Interviewer: The target is glucosamine 6-phosphate N-acetyltransferase, with this sequence: MLLDETPLFEPSLLQELDWSKNTAPFSPPISPSSPGEGLVLRPLCTADYNRGFFKVLSQLTQTGDVTAEQFTKKFEHMKKTGDYYVIVVEDTALRQIVATATLITEHKFIHSCSKRGRVEEVVVSDVCRGKQLGKLLVSTLTLISKKLKCYKITLECAPKNVAFYEKFGYAASDEAYMQCRFFD

The starting minibinder is: MKLTKKVEELVKSLEIGDYAYARTPAVVIDKNGKKEKRKILIRWFRNKKGELKEYIYVPANAKVIISKKDLENMKVTVYGPDGEIKKILVN

A model of the two together, with the target as the first chain:
């Protein structure tokens, strides 16, 4: 099985974003094309398996023991489906992933057969905190969702993080979040 | 973008799964004419279909200007998919 640099989605989607439409404040200024000294923001690729992608994800929740084969198979499924936009920030000197976030688009019949965006799995490596990367990733995915013509973008967060997302134009809803867990 | 002949030959020789990196000073001019001096990353790889791809992480339609000196001094590193260095081109 071959791990390579093939992107999950076309990088032109990121490069074509009109960053002047971003409303989140950044000090110092950063953008998807200039995320910080020595950093690159780009789509996930399968070579990221060897760049600590799962190490960063494990800061958020359990990942399990994922083989390169399992990762590649899931990656190819997501790429073929086309509704998954996983972005990463790579430290190019270390050649390691230091942050990631996922946008999923969900197709709907409502809103004239539209779709909505859902932000998942925003995580920044402990060593890169304070560089505005979480804010950058969320702002980038928000603009992608708008570019893809989503009628809204949603996420779930711990109550302590509500104020963080409110800075980007998100609002807490009055809907309950309900779940039914399945135990193995 | 104009590359030296040595760099062009190196990137054309990439095997499937390998990639090459260059970090170089450049002037980036966006679609509105705003100039920014910074180091840019250029990444090349040969995909599973055998196609050579070039990614420069700048805004769409940006003009990228690299001086003749910086082009001639460009360090290009070839990595395998596991991140091991396979080759380094320096002038």
């Amino acid at each position: 099985m071959l791990l390579d640099e093939t992107p999950l989605f076309e990088p032109s989607l990121l490069q074509e974003l009109d960053w002047s439409k971003n409303t989140a404040p950044f000090s110092p200024p950063i953008s998807p094309s200039s995320p910080g000294e020595g950093l690159v923001l780009r789509p996930l690729c399968t070579a990221d398996y060897n760049r600590g992608f799962f190490k960063v994800l494990s800061q958020l929740t359990q990942t399990g023991d994922v083989t390169a084969e399992q990762f590649t198979k899931k990656f190819e499924h997501m790429k073929k489906t086309g509704d998954y936009y996983v972005i990463v920030v790579e430290d190019t000197a270390l050649r390691q992933i230091v942050a990631t976030a996922t946008l999923i688009t969900e197709h709907k019949f409502i809103h004239s057969c539209s779709k909505r965006g859902r932000v998942e799995e925003v995580v920044v490596s402990d060593v890169c905190r304070g560089k505005q990367l979480g804010k950058l990733l969320v702002s980038t995915l928000t603009l992608i969702s708008k570019k893809l013509k989503c009628y809204k973008i949603t996420l779930e967060c711990a109550p302590k993080n509500v104020a963080f997302y409110e800075k980007f134009g998100y609002a807490a809803s009055d809907e309950a979040y309900m779940q039914c867990r399945f135990f193995d | 973008m104009k590359l030296t002949k040595k760099v062009e030959e190196l990137v054309k020789s990439l095997e499937i799964g390998d990639y090459a990196y260059a970090r170089t000073p450049a002037v980036v001019i966006d679609k509105n004419g705003k100039k920014e001096k910074r180091k840019i990353l250029i990444r090349w790889f040969r995909n599973k279909k055998g196609e050579l791809k070039e990614y420069i992480y700048v805004p769409a339609n940006a003009k990228v200007i690299i001086s003749k000196k910086d082009l001639e001094n460009m360090k290009v590193t070839v990595y395998g998919p596991d991140g091991e260095i396979k080759k380094i081109l320096v002038n």

Designer: Every structure and binding outcome here comes from prediction, not measurement.

Interviewer: How do the binder mutations R23->V and L41->F affect the bound state?

Designer: They are predicted to stabilise it, so this becomes the parent, the design that further mutations build on. On strand 1, V23 gives up a salt bridge to target E37. On strand 2, F41 keeps leucine's contact with target V40 and also reaches target G38 and T92. The broader ring may cover that patch better, though this round cannot separate the mutations.

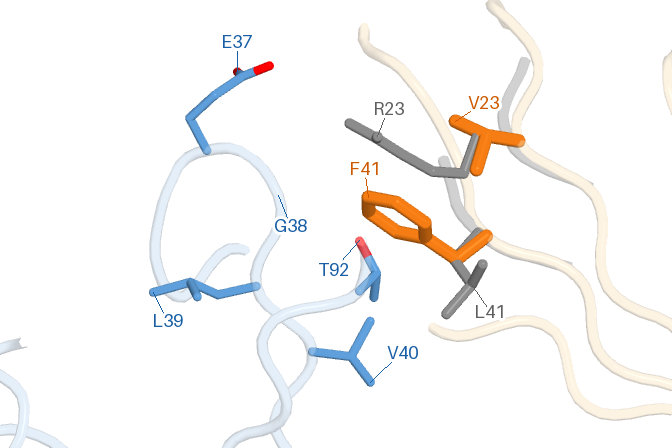
L41->F and R23->V, with old side chains gray, new ones orange, and target residues including E37, V40 and T92 blue. Throughout, dashed lines are the polar contacts of just the one model drawn; the discussion ignores those that don't recur across predictions.

Interviewer: Should I prioritize R43->Q with N61->D when choosing binders to make?

Designer: There is no particular reason to: predicted binding is about the same, and the parent stays. R43, on strand 2, forms salt bridges with target E5 and E90 but sits near the target's positive R42 and R51. Glutamine hydrogen bonds to E5, perhaps shedding attraction and repulsion together. Loop position 61 makes no lasting contact either way.

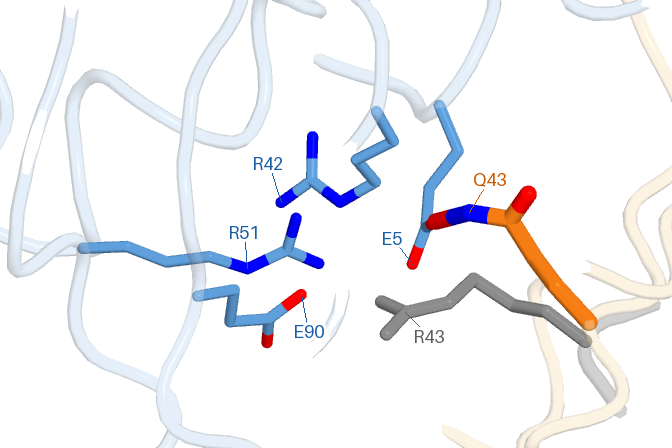
R43->Q among target E5, R42, R51 and E90.

Interviewer: Does the reversal V23->R give better affinity than the parent has?

Designer: No, predicted affinity is about equal, so V23 stays. The salt bridge to target E37 returns without evident benefit, which points to L41->F as the source of the first round's gain. Charged groups must shed some water to pair up, and this bridge may only just repay that cost.

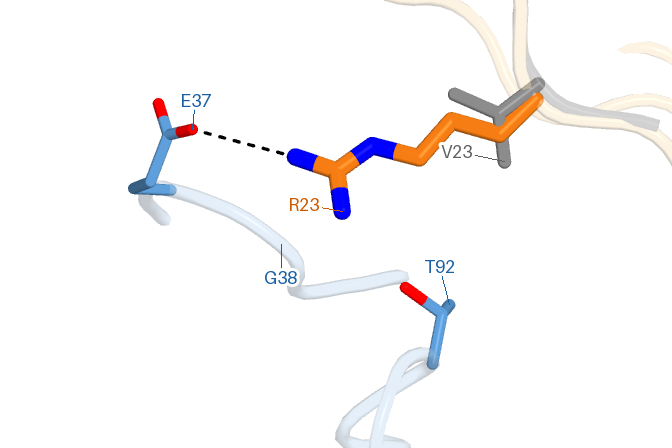
V23->R beside target E37, G38 and T92.

Interviewer: What do F41->M and G83->E do to the strength of the complex?

Designer: They weaken it in the model, so neither is kept. M41 still meets target V40 and T92 but misses G38. Loop residue G83 only grazes target R95, whereas glutamate forms salt bridges with target R51 and R95. Losing the ring or the flexible glycine could outweigh those new bridges.

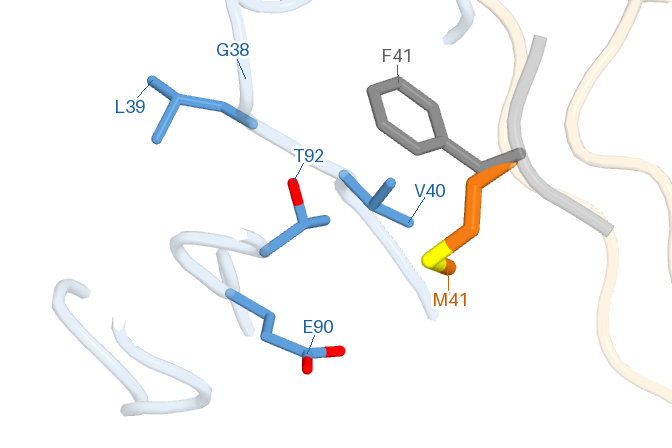
F41->M against target G38, V40 and T92.

Interviewer: Following Y19->I and F45->R, how does the binder compare with the parent?

Designer: It is predicted to bind far worse, with no reliable placement on the target, and the parent stands. In the parent, Y19 on strand 1 lies against target E5 and hydrogen bonds to target R51, while F45 on strand 2 covers target E5 and T6. Losing either ring could be responsible.

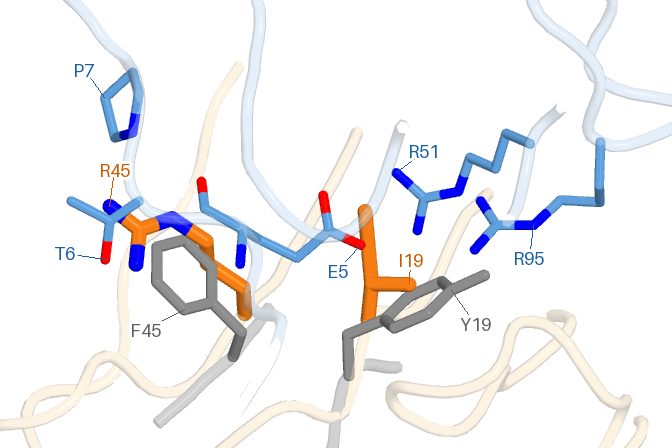
Y19->I and F45->R with target E5, T6 and R51.

Interviewer: How would you characterise the impact of Y79->W and G83->Y on the bound state?

Designer: The modelled bound state is destabilised, and both mutations are dropped. On strand 5, W79 rests against target R95 just as tyrosine does, and Y83 reaches target N50. Those contacts don't explain the loss, though the loop may prefer glycine, which can adopt backbone angles that other residues find difficult.

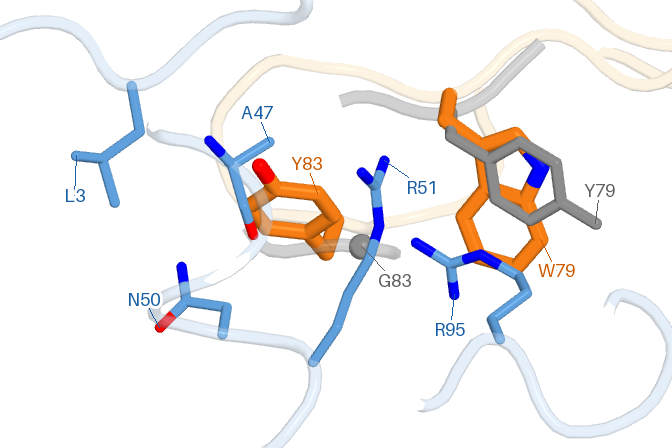
G83->Y and Y79->W near target N50, R51 and R95.

Interviewer: Is Y19->F a mutation to prioritize?

Designer: Not particularly; expected binding is essentially unchanged, and the parent keeps Y19. Phenylalanine still lies against target E5 but lacks the hydroxyl that bonds to target R51, so that bond seems dispensable.

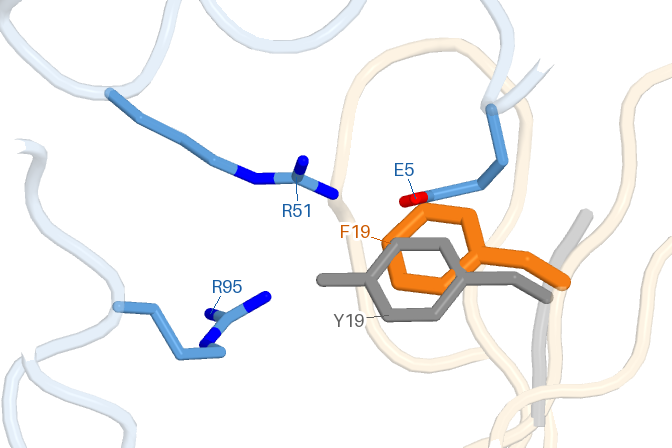
Y19->F beside target E5, R51 and R95.

Interviewer: Do F41->A and Y55->W improve on the parent's affinity?

Designer: No, predicted affinity is poorer, so the parent remains. Alanine only skims target V40 and T92. On strand 3, W55 keeps tyrosine's contact with target P11 but loses P7. Binder Y19 also trades its bond to target R51 for packing nearby. Both mutated sites lose coverage, so either could contribute.

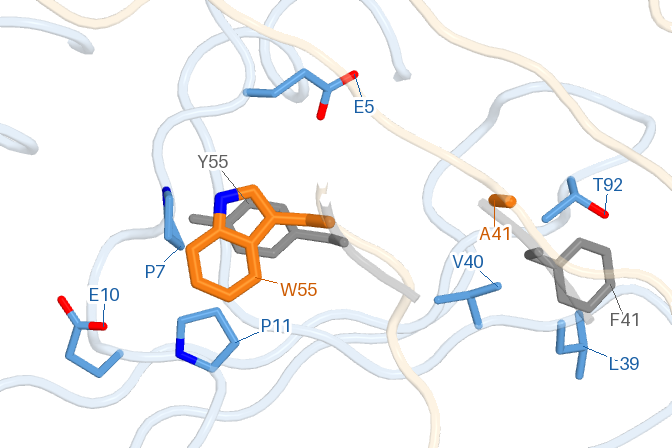
Y55->W and F41->A with target P7, P11, V40 and T92.

Interviewer: What does R38->E do to the strength of the complex?

Designer: It is predicted to weaken it, so arginine stays. R38, on strand 2, hydrogen bonds to target S34 and the backbone of target S33; glutamate keeps only the S34 bond. Arginine can donate to a backbone carbonyl and glutamate cannot, which may account for the difference.

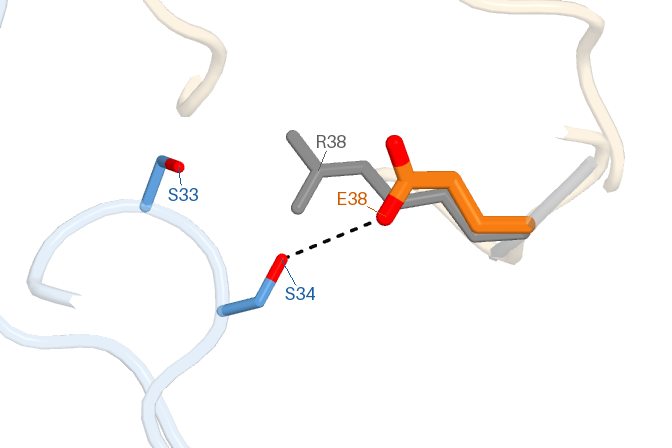
R38->E next to target S33 and S34.

Interviewer: With F45->R and Y79->Q, how does binding compare with the parent's?

Designer: It is computed to be far worse, and no trustworthy arrangement of the complex emerges. The binder loses the rings that lie against target E5 and T6 and against target R95. F45->R now features in two large losses, which casts suspicion on it without isolating it. Neither mutation is carried forward.

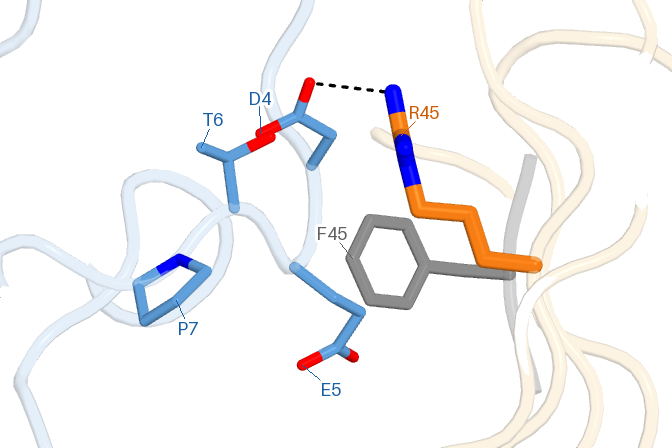
F45->R alongside target D4, E5, T6 and P7.

Interviewer: What happens to the bound state with Y19->N and R43->G?

Designer: It is greatly destabilised in the prediction, so the parent is retained. The binder shifts position, and neither new residue holds a contact with the target. Y19 and R43 both press against target E5, with R43 also pairing with its charge, so shortening both probably leaves too little to grip it.

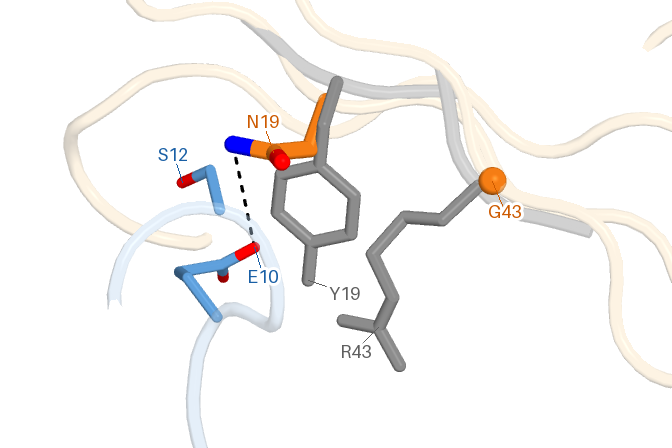
Y19->N and R43->G near target E10 and S12, with the old binder laid onto the new pose.

Interviewer: Should F45->M with P81->I be high on my list?

Designer: No, deprioritize it and keep the parent; predicted binding falls sharply, and the binder's placement becomes uncertain. In the parent, F45 covers target E5 and T6, and loop residue P81 touches target L2. Flexible methionine may be a poor substitute for a flat ring, or the loop may need proline's rigidity.

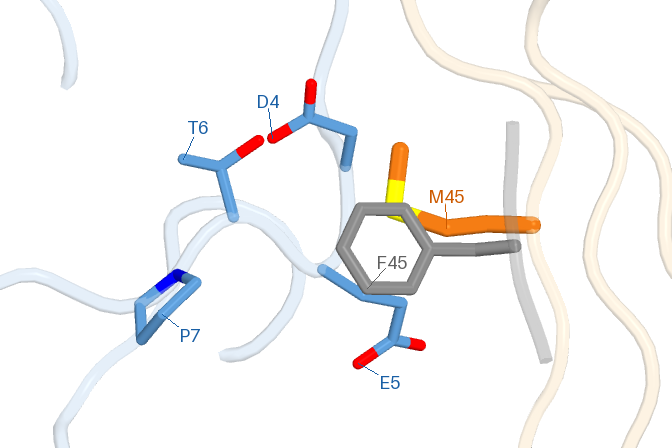
F45->M alongside target D4, E5, T6 and P7.

Interviewer: Do F41->L and R43->Q give better affinity than the parent has?

Designer: No, the computed affinity is poorer, and the pair is set aside. L41 keeps target V40 and T92 but loses G38. Q43 replaces arginine's salt bridges with a hydrogen bond to target E5, and binder Y19 loses its bond to target R51. The result fits a preference for F41, though Q43 may contribute.

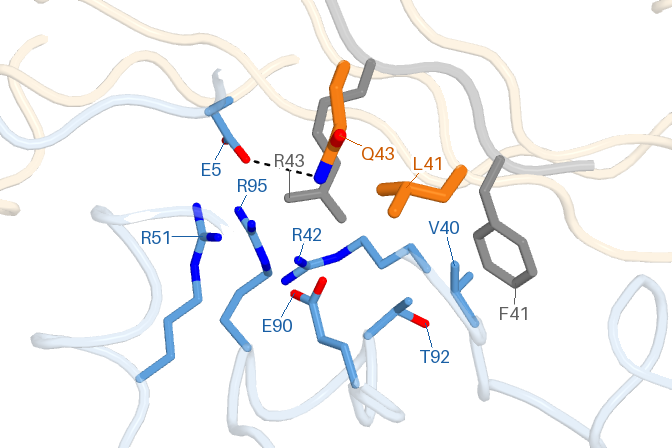
R43->Q and F41->L with target E5, V40, E90 and T92.

Interviewer: How does P59->A change the strength of the complex?

Designer: It strengthens the modelled complex, and this becomes the parent. Proline in this loop rests on target S33, while alanine only brushes target S33 and Q15. However, the backbone of binder V58 gains a hydrogen bond to Q15. Removing proline may let the loop settle better, although that bond also appears with V23->R without a gain.

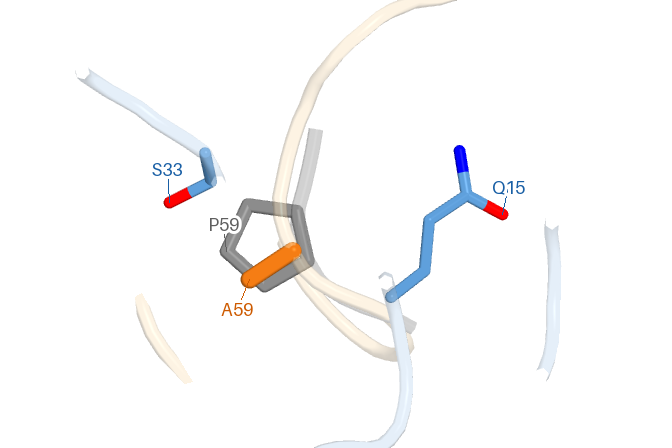
P59->A near target Q15 and S33.

Interviewer: Following R43->Q and N61->D on this new parent, how does the binder compare?

Designer: It is predicted to bind far worse, so neither mutation is kept. Again Q43 hydrogen bonds to target E5 and D61 makes no lasting contact. This time binder Y21 loses both its packing and its hydrogen bond to target T92, and F41 loses target G38. That hardly explains so large a drop, but the result suggests that a pair tolerated in one parent can be costly in another.

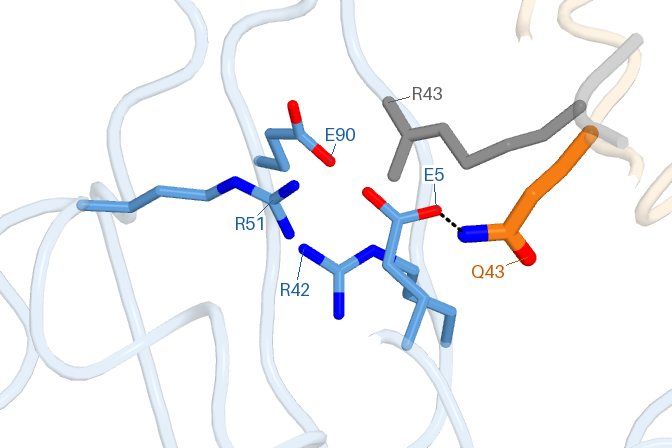
R43->Q among target E5, R42, R51 and E90.

Interviewer: How would you characterise the impact of F41->P with R43->Q on the bound state?

Designer: The predicted bound state is greatly destabilised, and the parent stays. The binder has no dependable position on the target, so only the old contacts can guide us. The mutations remove both the ring over target G38, V40 and T92 and the charge that pairs with target E5 and E90. Proline also lacks the backbone hydrogen used in pairing strands, so it may distort strand 2.

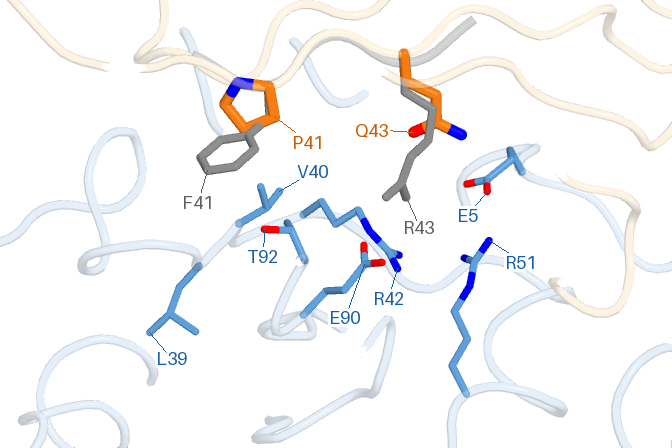
R43->Q and F41->P with target E5, V40, E90 and T92, the variant laid onto the parent's pose.

Interviewer: Should I prioritize Y21->R with R43->Q?

Designer: Yes, prioritize it; predicted binding rises greatly, making this the parent. On strand 1, R21 exchanges tyrosine's contacts with target T92 for salt bridges to target E5 and E90, while Q43 packs against E5 and hydrogen bonds to it. The arginine has effectively moved strands, though it remains near target R42 and R51.

The gain comes despite losing the contacts of binder F41, K48 and V58 with target G38, E76 and Q15, respectively. R21 may supply the charge that the earlier Q43 variants lack, while Q43 adds a neutral partner for E5, but no variant carries Y21->R alone.

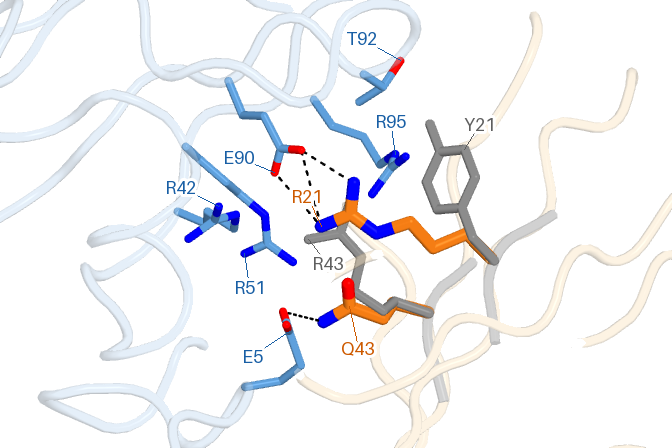
Y21->R and R43->Q among target E5, R42, R51, E90 and T92.

Interviewer: Do R38->N and Q43->H give this binder better affinity than the parent has?

Designer: No, expected affinity is poorer, so R38 and Q43 remain. Asparagine hydrogen bonds to target S34 in place of arginine's bond to the backbone of target S33. Histidine lies against target E5 and hydrogen bonds to it, much as glutamine does. Losing the S33 bond echoes R38->E and may be the cause, but a cost from histidine cannot be excluded.

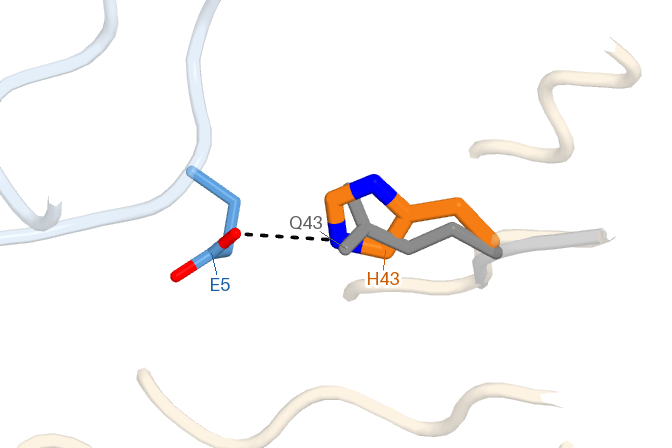
Q43->H beside target E5.

Interviewer: Which design comes out best overall?

Designer: The one carrying Y21->R, R23->V, L41->F, R43->Q and P59->A. It is predicted to bind far better than the starting design, with a confidently modelled interface. Its sequence is: MKLTKKVEELVKSLEIGDYARAVTPAVVIDKNGKKEKRKIFIQWFRNKKGELKEYIYVAANAKVIISKKDLENMKVTVYGPDGEIKKILVN

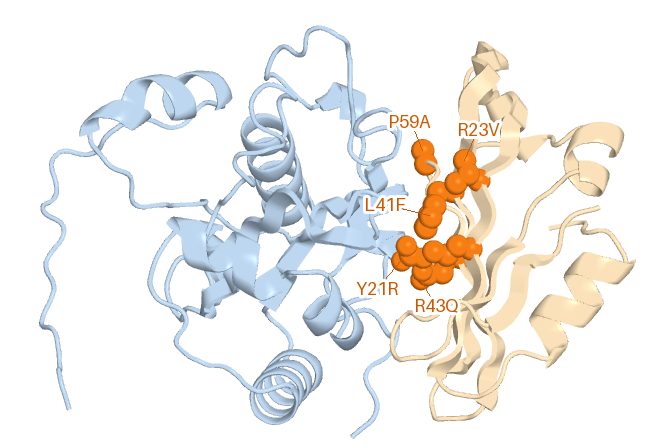
The whole final complex, with the target pale blue, the binder pale orange, and side chains that differ from the start as orange spheres.

Interviewer: What does this target want from a binder?

Designer: The predictions favor surrounding target E5 with both packing and polar partners. That means aromatic rings at binder positions 19 and 45, with either tyrosine or phenylalanine serving at 19, and an arginine that pairs with target E5 and E90. The best arrangement tried puts that arginine at 21 together with glutamine at 43.

They also favor phenylalanine at binder position 41, over target V40 and T92, arginine at 38 to reach the backbone of target S33, and alanine rather than proline at 59, near target Q15. The best design also keeps Y55 against target P7 and P11, Y79 and G83 by target R95, and P81 on target L2, though none of these is tested alone.

The predictions argue against shrinking position 41 or putting proline there, replacing the ring at 45, and removing the arginine at 43 without supplying one at 21. Nor do they reward salt bridges for their own sake: the one to target E37 brings no evident gain, and those from position 83 come in a variant modelled to bind worse.